Side-chain swaps in a minibinder against UPF0235 protein E3J61_01315

The target is UPF0235 protein E3J61_01315, from unclassified Candidatus Dependentiae.

Target sequence: MKLVIEVKVIPSSGRVMWKLEADDRLKCYLKSPPEKGKANRELLGLLAKALKLPVSACTILSGATSRLKRVRIDTQLSFNELLGLLGIERQMRLF

Starting binder: SETPYSVIVNYIPPILNGENVDADDFLEEILRKFGDKLSDKERKQVYKFRSIQKRIKRERMSYYEAERILDDFIDEFVEDVYGGWEQFYKFNQ

Structure prediction before any mutation:
Amino acid sequence: MKLVIEVKVIPSSGRVMWKLEADDRLKCYLKSPPEKGKANRELLGLLAKALKLPVSACTILSGATSRLKRVRIDTQLSFNELLGLLGIERQMRLF
Amino acid sequence: SETPYSVIVNYIPPILNGENVDADDFLEEILRKFGDKLSDKERKQVYKFRSIQKRIKRERMSYYEAERILDDFIDEFVEDVYGGWEQFYKFNQ
Repeated sequence: MKLVIEVKVIPSSGRVMWKLEADDRLKCYLKSPPEKGKANRELLGLLAKALKLPVSACTILSGATSRLKRVRIDTQLSFNELLGLLGIERQMRLF
Repeated sequence: SETPYSVIVNYIPPILNGENVDADDFLEEILRKFGDKLSDKERKQVYKFRSIQKRIKRERMSYYEAERILDDFIDEFVEDVYGGWEQFYKFNQ
């Protein structure tokens, strides 16, 4: 069973952070720079770790060189269950 | 290594989390680290980001409003300075 998600990635951040956008699309700030596939490998590693899967269970289907990536995860978890494992919370008004 | 892009990106999560972030501190950090090394395109985008930070506070933007504007800005920065996300990934591979 497979789950496919879309993730917007922001590489070269000083911290790893998951956010959920208003349209329920995932955004991930990554420490790794984009070059030599580093950001892509970090993304897959973070997903695999959160779901307690081997990295080989996570594959970038499209967007290797773009901000919006489609990732296949070999899991029976739903998208909502994935969000829970990532510790994602809805954000409040800033001020 | 640090770039104007990476410094900008480091300021975004605190802004979205509602932390007290000062736009003038951001500008001071950029000028201290890069100063005359900023390209014209980088300089334009650095000052635009500072203006966006001030606008977010002044207008008391919601999380979703701020997130949308900051997301669009990152796309603009990468387009103007690096020629787009594909070029950003290619030149650094």

Every structure and binding outcome here comes from computation, and none has been measured.

Round 1 is Y5M/D71K, and the result is a large loss of predicted affinity relative to the starting design. Binder Y5, in helix 1, hydrogen bonds to the backbone of target P11 and rests against S12. Binder D71, in helix 4, forms salt bridges with target K8, K27 and R67. The variant has no reliable pose. Methionine cannot make tyrosine's hydrogen bond, and lysine brings positive charge to a positive patch, so either swap could be responsible.

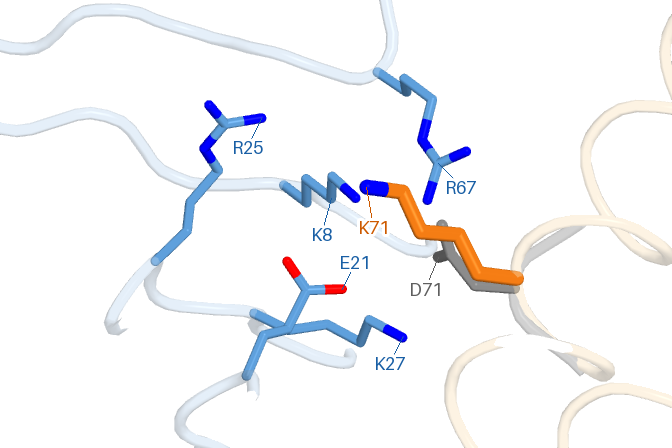
D71K, laid onto the earlier design's pose near target K8, E21, K27 and R67, with the old side chain gray, the new one orange and target residues blue. Here and below, any dashes link polar atoms that lie close in one sampled model; a bond that most other predictions lack is treated as absent in the text.

In round 2, P13D/N17E is predicted to roughly preserve affinity. In helix 1, the binder's P13 lies against target M17 and Y29, and its N17 hydrogen bonds to target K19. Both new acids form salt bridges with K19, while position 13 keeps M17 but loses Y29. The charge pairing may just offset the lost packing. The starting design remains the current lead.

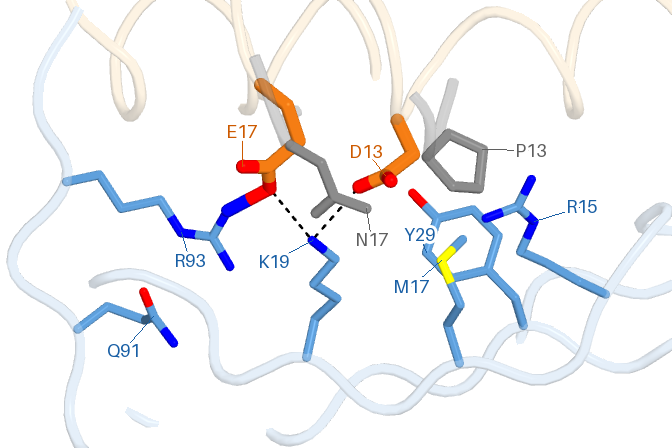
P13D/N17E with target R15, M17, K19 and Y29.

Round 3, W85Y, is predicted to make a much better binder than the current lead. The tryptophan in helix 5 touches target P11 and R67. Tyrosine keeps only R67, and binder F88 takes up the contact with P11, although binder Y5 loses its hydrogen bond there. My inference is that the smaller ring lets helix 5 settle more comfortably against these target loops. W85Y is carried forward.

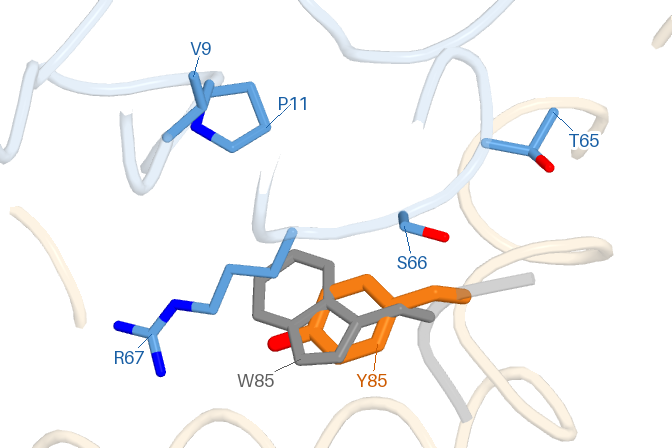
W85Y with target V9, P11, T65, S66 and R67.

Round 4 tries Y85R, and predicted affinity falls sharply. No dependable pose emerges, so there are no new contacts to inspect. Both tryptophan and tyrosine offer an aromatic face to target R67, whereas arginine would probably repel it. The current lead keeps Y85.

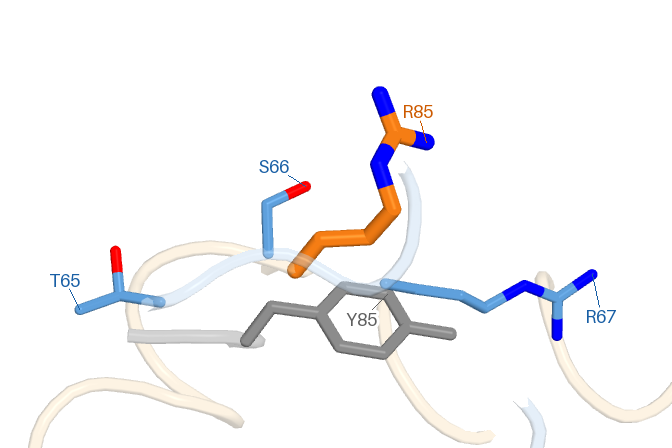
Y85R with target T65, S66 and R67.

Compared with the current lead, round 5's D71S/E86D is expected to reduce affinity greatly. Binder S71 hydrogen bonds to target R67 but gives up the salt bridges to K8, K27 and R67. In helix 5, binder E86 only grazes target T65, and D86 gains a hydrogen bond to it. Losing the charge at 71 looks the likelier cause, though the swaps are not tested separately. Neither is kept.

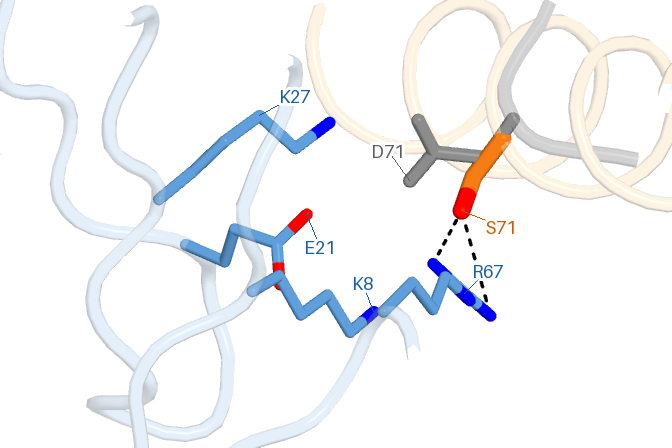
D71S with target K8, E21, K27 and R67.

Round 6, N10L/E67M, leaves a far poorer binder in the prediction, and it is dropped. Binder N10, in helix 1, hydrogen bonds to the backbone of target G14. Binder E67, in helix 4, pairs with target K27 despite sitting near the like-charged E21. The hydrophobic replacements can reproduce neither polar interaction, which may be why the variant cannot be placed with confidence.

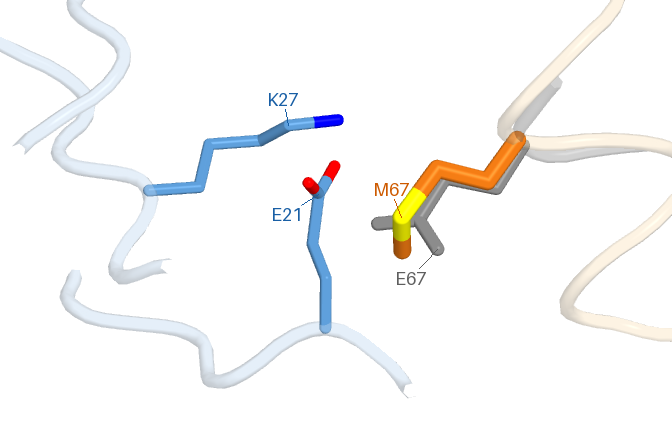
E67M with target E21 and K27.

Round 7 is F88L, which gives a large predicted affinity loss. Binder F88, in helix 5, lies against target P11 and P34, and with leucine the pose becomes uncertain. Proline rings pack well on aromatic faces, so hydrophobicity alone is probably not enough here. F88 stays.

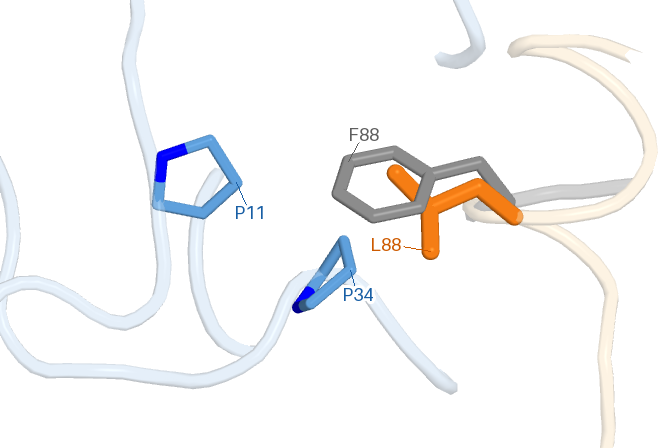
F88L with target P11 and P34.

In round 8, P13A/Y89F is predicted to enhance affinity over the current lead. Binder A13 keeps target M17 and lets go of Y29. In helix 5, binder Y89 touches target P34, T65, S66 and K69, and F89 holds these while adding V9, P11 and R67. Binder Y5 regains its hydrogen bond to target P11, and binder K90 makes a backbone hydrogen bond with target K36.

Removing the hydroxyl may let the ring sit deeper, and alanine generally suits a helix better than proline, so the credit cannot be divided. Both swaps join the current lead.

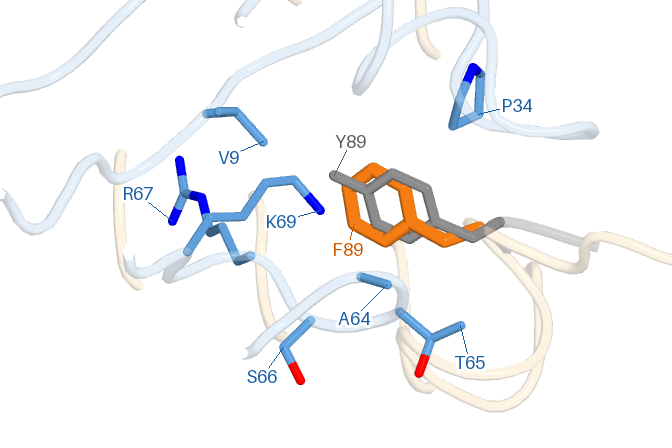
Y89F with target V9, P34, T65, S66, R67 and K69.

Against that lead, round 9's K90D is predicted to bind much more weakly. Position 90, in the binder's tail loop, keeps its backbone hydrogen bond with target K36. Elsewhere, binder Y5 loses its bond to target P11 and binder F89 loses target K69, while binder N17 and E67 pick up target K19 and E21, respectively. These shifts do not clearly explain so large a drop. K90 is retained.

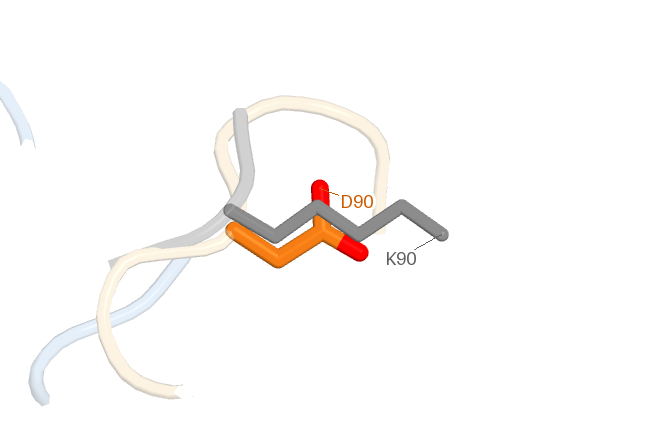
K90D, with no target residue close enough to be drawn.

Round 10, E67L/F91L, brings a steep decline in predicted affinity. Binder L67 leans on target E21 and K27 but cannot form the salt bridge to K27. In the tail, binder F91 covers target G37, A64 and T65, and leucine loses G37. New polar contacts from binder N17 to target K19 and binder E19 to target R15 evidently do not compensate. I suspect the missing charge at 67, but this pair cannot establish that, and both swaps are discarded.

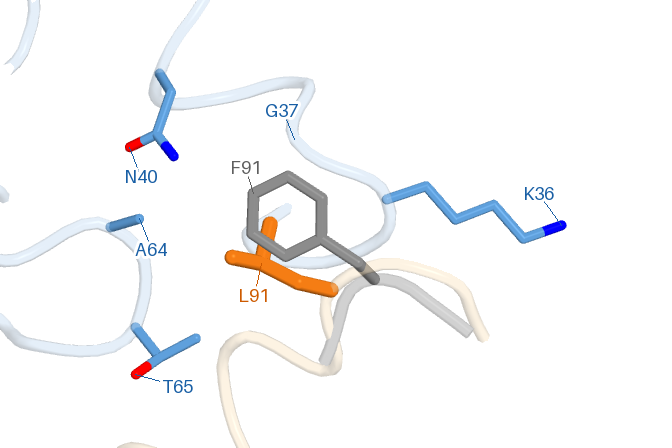
F91L with target K36, G37, A64 and T65.

Round 11's S6L is expected to reduce affinity heavily compared with the current lead. Serine and leucine at this helix 1 position both touch target S12. The losses appear in the binder's tail, where K90 no longer bonds to target K36 and F91 leaves target A64 and T65. Perhaps the extra bulk tilts the binder enough to lift its tail. S6 stays.

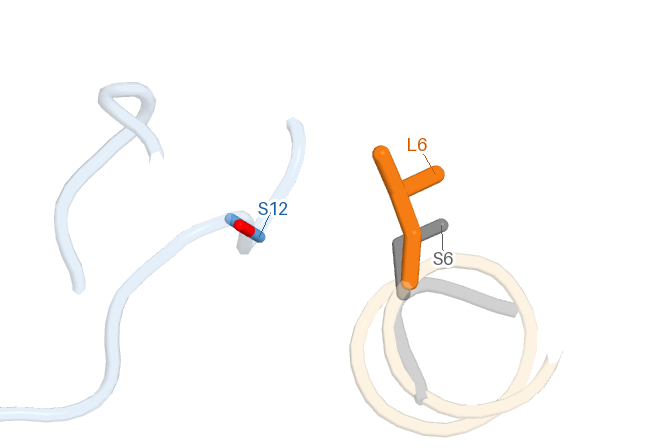
S6L with target S12.

Round 12, P14D/M61L, is predicted to leave a better binder than the current lead. Neither original residue has a steady target contact, and L61, in a binder loop, still has none. Binder D14, in helix 1, forms a salt bridge with target R15. Binder N10 trades target G14 for hydrogen bonds with R15, binder A13 moves from target M17 onto R15, and binder Y64 loses target A22.

Gathering helix 1 around that arginine is a plausible source of the gain, though an indirect effect of L61 cannot be excluded. Both swaps are carried forward.

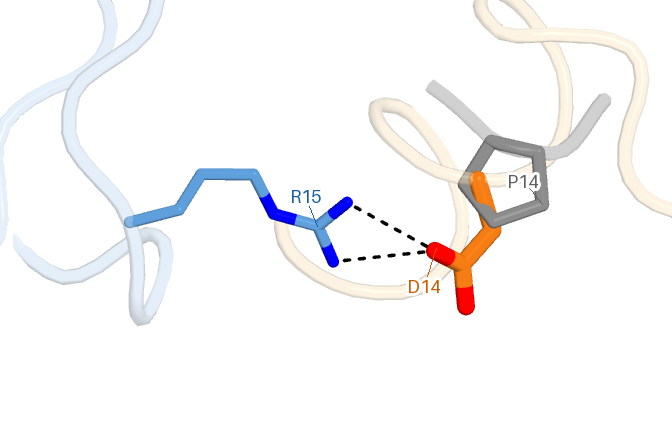
P14D with target R15.

Round 13 is D14E/D75E, and the outcome is a loss of predicted affinity. The longer acids keep their salt bridges, binder 14 with target R15 and binder 75, in helix 4, with target R67. However, binder N10 loses its hydrogen bonds to R15 and binder N17 comes off target M17. Gains elsewhere, including binder I12 against target Y29 and binder E19 pairing with R15, apparently fall short. Reach seems to matter as well as charge at one or both positions, and the aspartates stay.

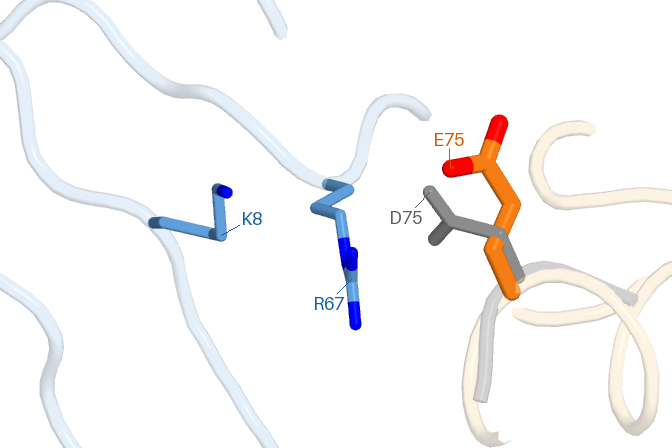
D75E with target K8 and R67.

In round 14, E86V is predicted to keep affinity about level with the current lead. Glutamate and valine alike only brush target T65, which probably explains the tolerance. Binder N10 adds a hydrogen bond to the backbone of target S13 and binder Y64 regains target A22, without evident benefit. The swap is not adopted.

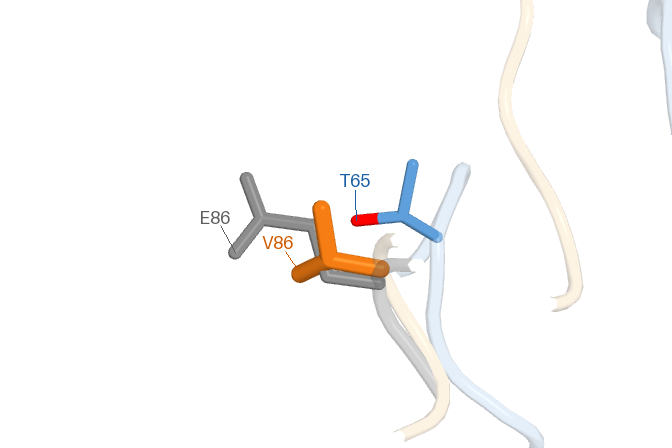
E86V with target T65.

Round 15, F88M/K90E, makes a much poorer binder by prediction. Binder M88 keeps target P34 but loses P11, and binder E90 touches target T65 in place of the backbone bond with K36. In helix 4, binder Y63 and E67 also lose their packing against target E21. Either swap could be to blame, since removing the ring at 88 and placing an acid at 90 have each fared badly alone. The current lead stands.

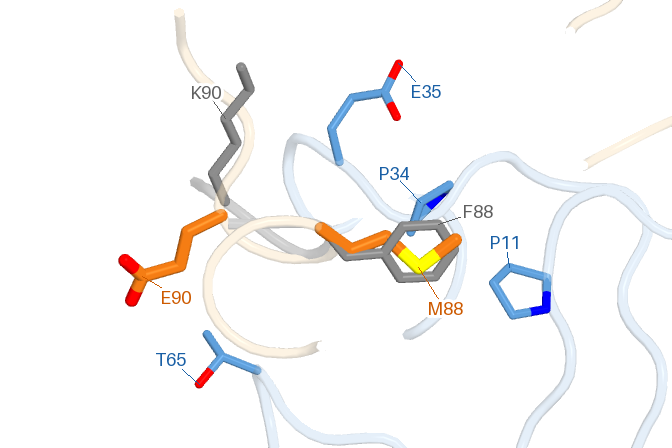
F88M/K90E with target P11, P34, E35 and T65.

Round 16 tries F91V, and predicted affinity is about unchanged. Where binder F91 rests on target G37, A64 and T65, valine only skims those residues and K36. The ring therefore seems dispensable, which points toward E67L as the trouble in round 10, although leucine at 91 is never tested alone. F91 is kept.

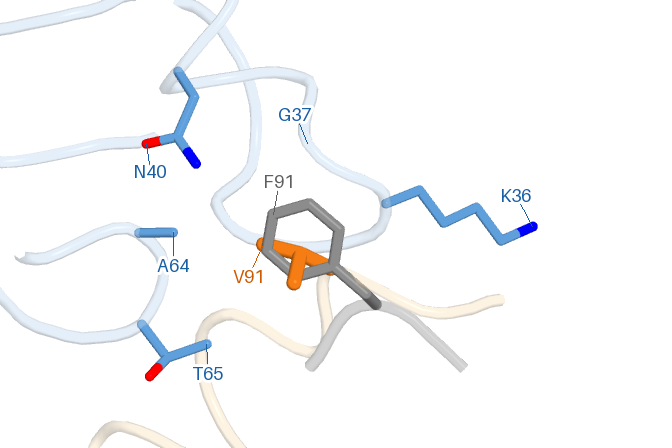
F91V with target K36, G37, A64 and T65.

The best design overall is the one from round 12, carrying P13A/P14D/M61L/W85Y/Y89F. It is predicted to bind far better than the starting design, with a confidently modelled interface.

Final binder: SETPYSVIVNYIADILNGENVDADDFLEEILRKFGDKLSDKERKQVYKFRSIQKRIKRERLSYYEAERILDDFIDEFVEDVYGGYEQFFKFNQ

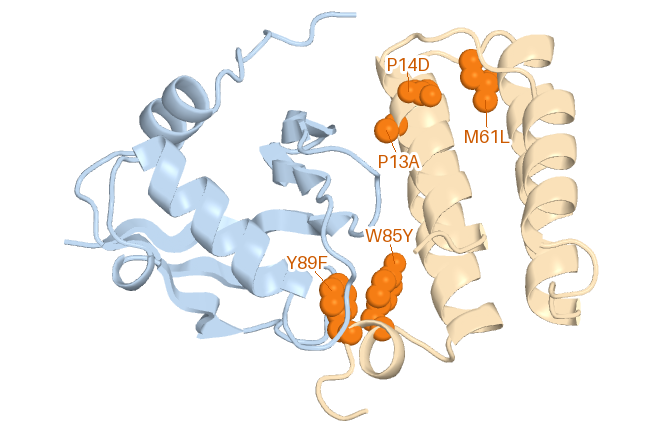
The whole final complex, with the target pale blue, the binder pale orange and the side chains that differ from the start as orange spheres.

For this target, the predictions favor an acidic face on binder helix 4 and aromatic rings on helix 5. Binder D71 meets target K8, K27 and R67, binder E67 meets R25 and K27, and binder D75 meets R67. Every variant that removes the charge at 67 or 71 fares much worse, though always with a second swap present. The clearest single-swap evidence is for tyrosine at binder 85, against target R67, and phenylalanine at 88, against target P11 and P34. Phenylalanine at 89, reaching target V9, P11, P34 and the loop around S66, is favored as part of a pair.

On binder helix 1, the predictions favor a small residue at 6 beside target S12, and N10, A13 and D14 together around target R15. Binder Y5 supplies a hydrogen bond to the backbone of target P11. There is some freedom at binder 86 and 91, where valine is tolerated. The changes to avoid are arginine or a return to tryptophan at 85, a nonaromatic residue at 88, an acid at 90, extra bulk at 6, and lengthening the aspartates at 14 and 75 together.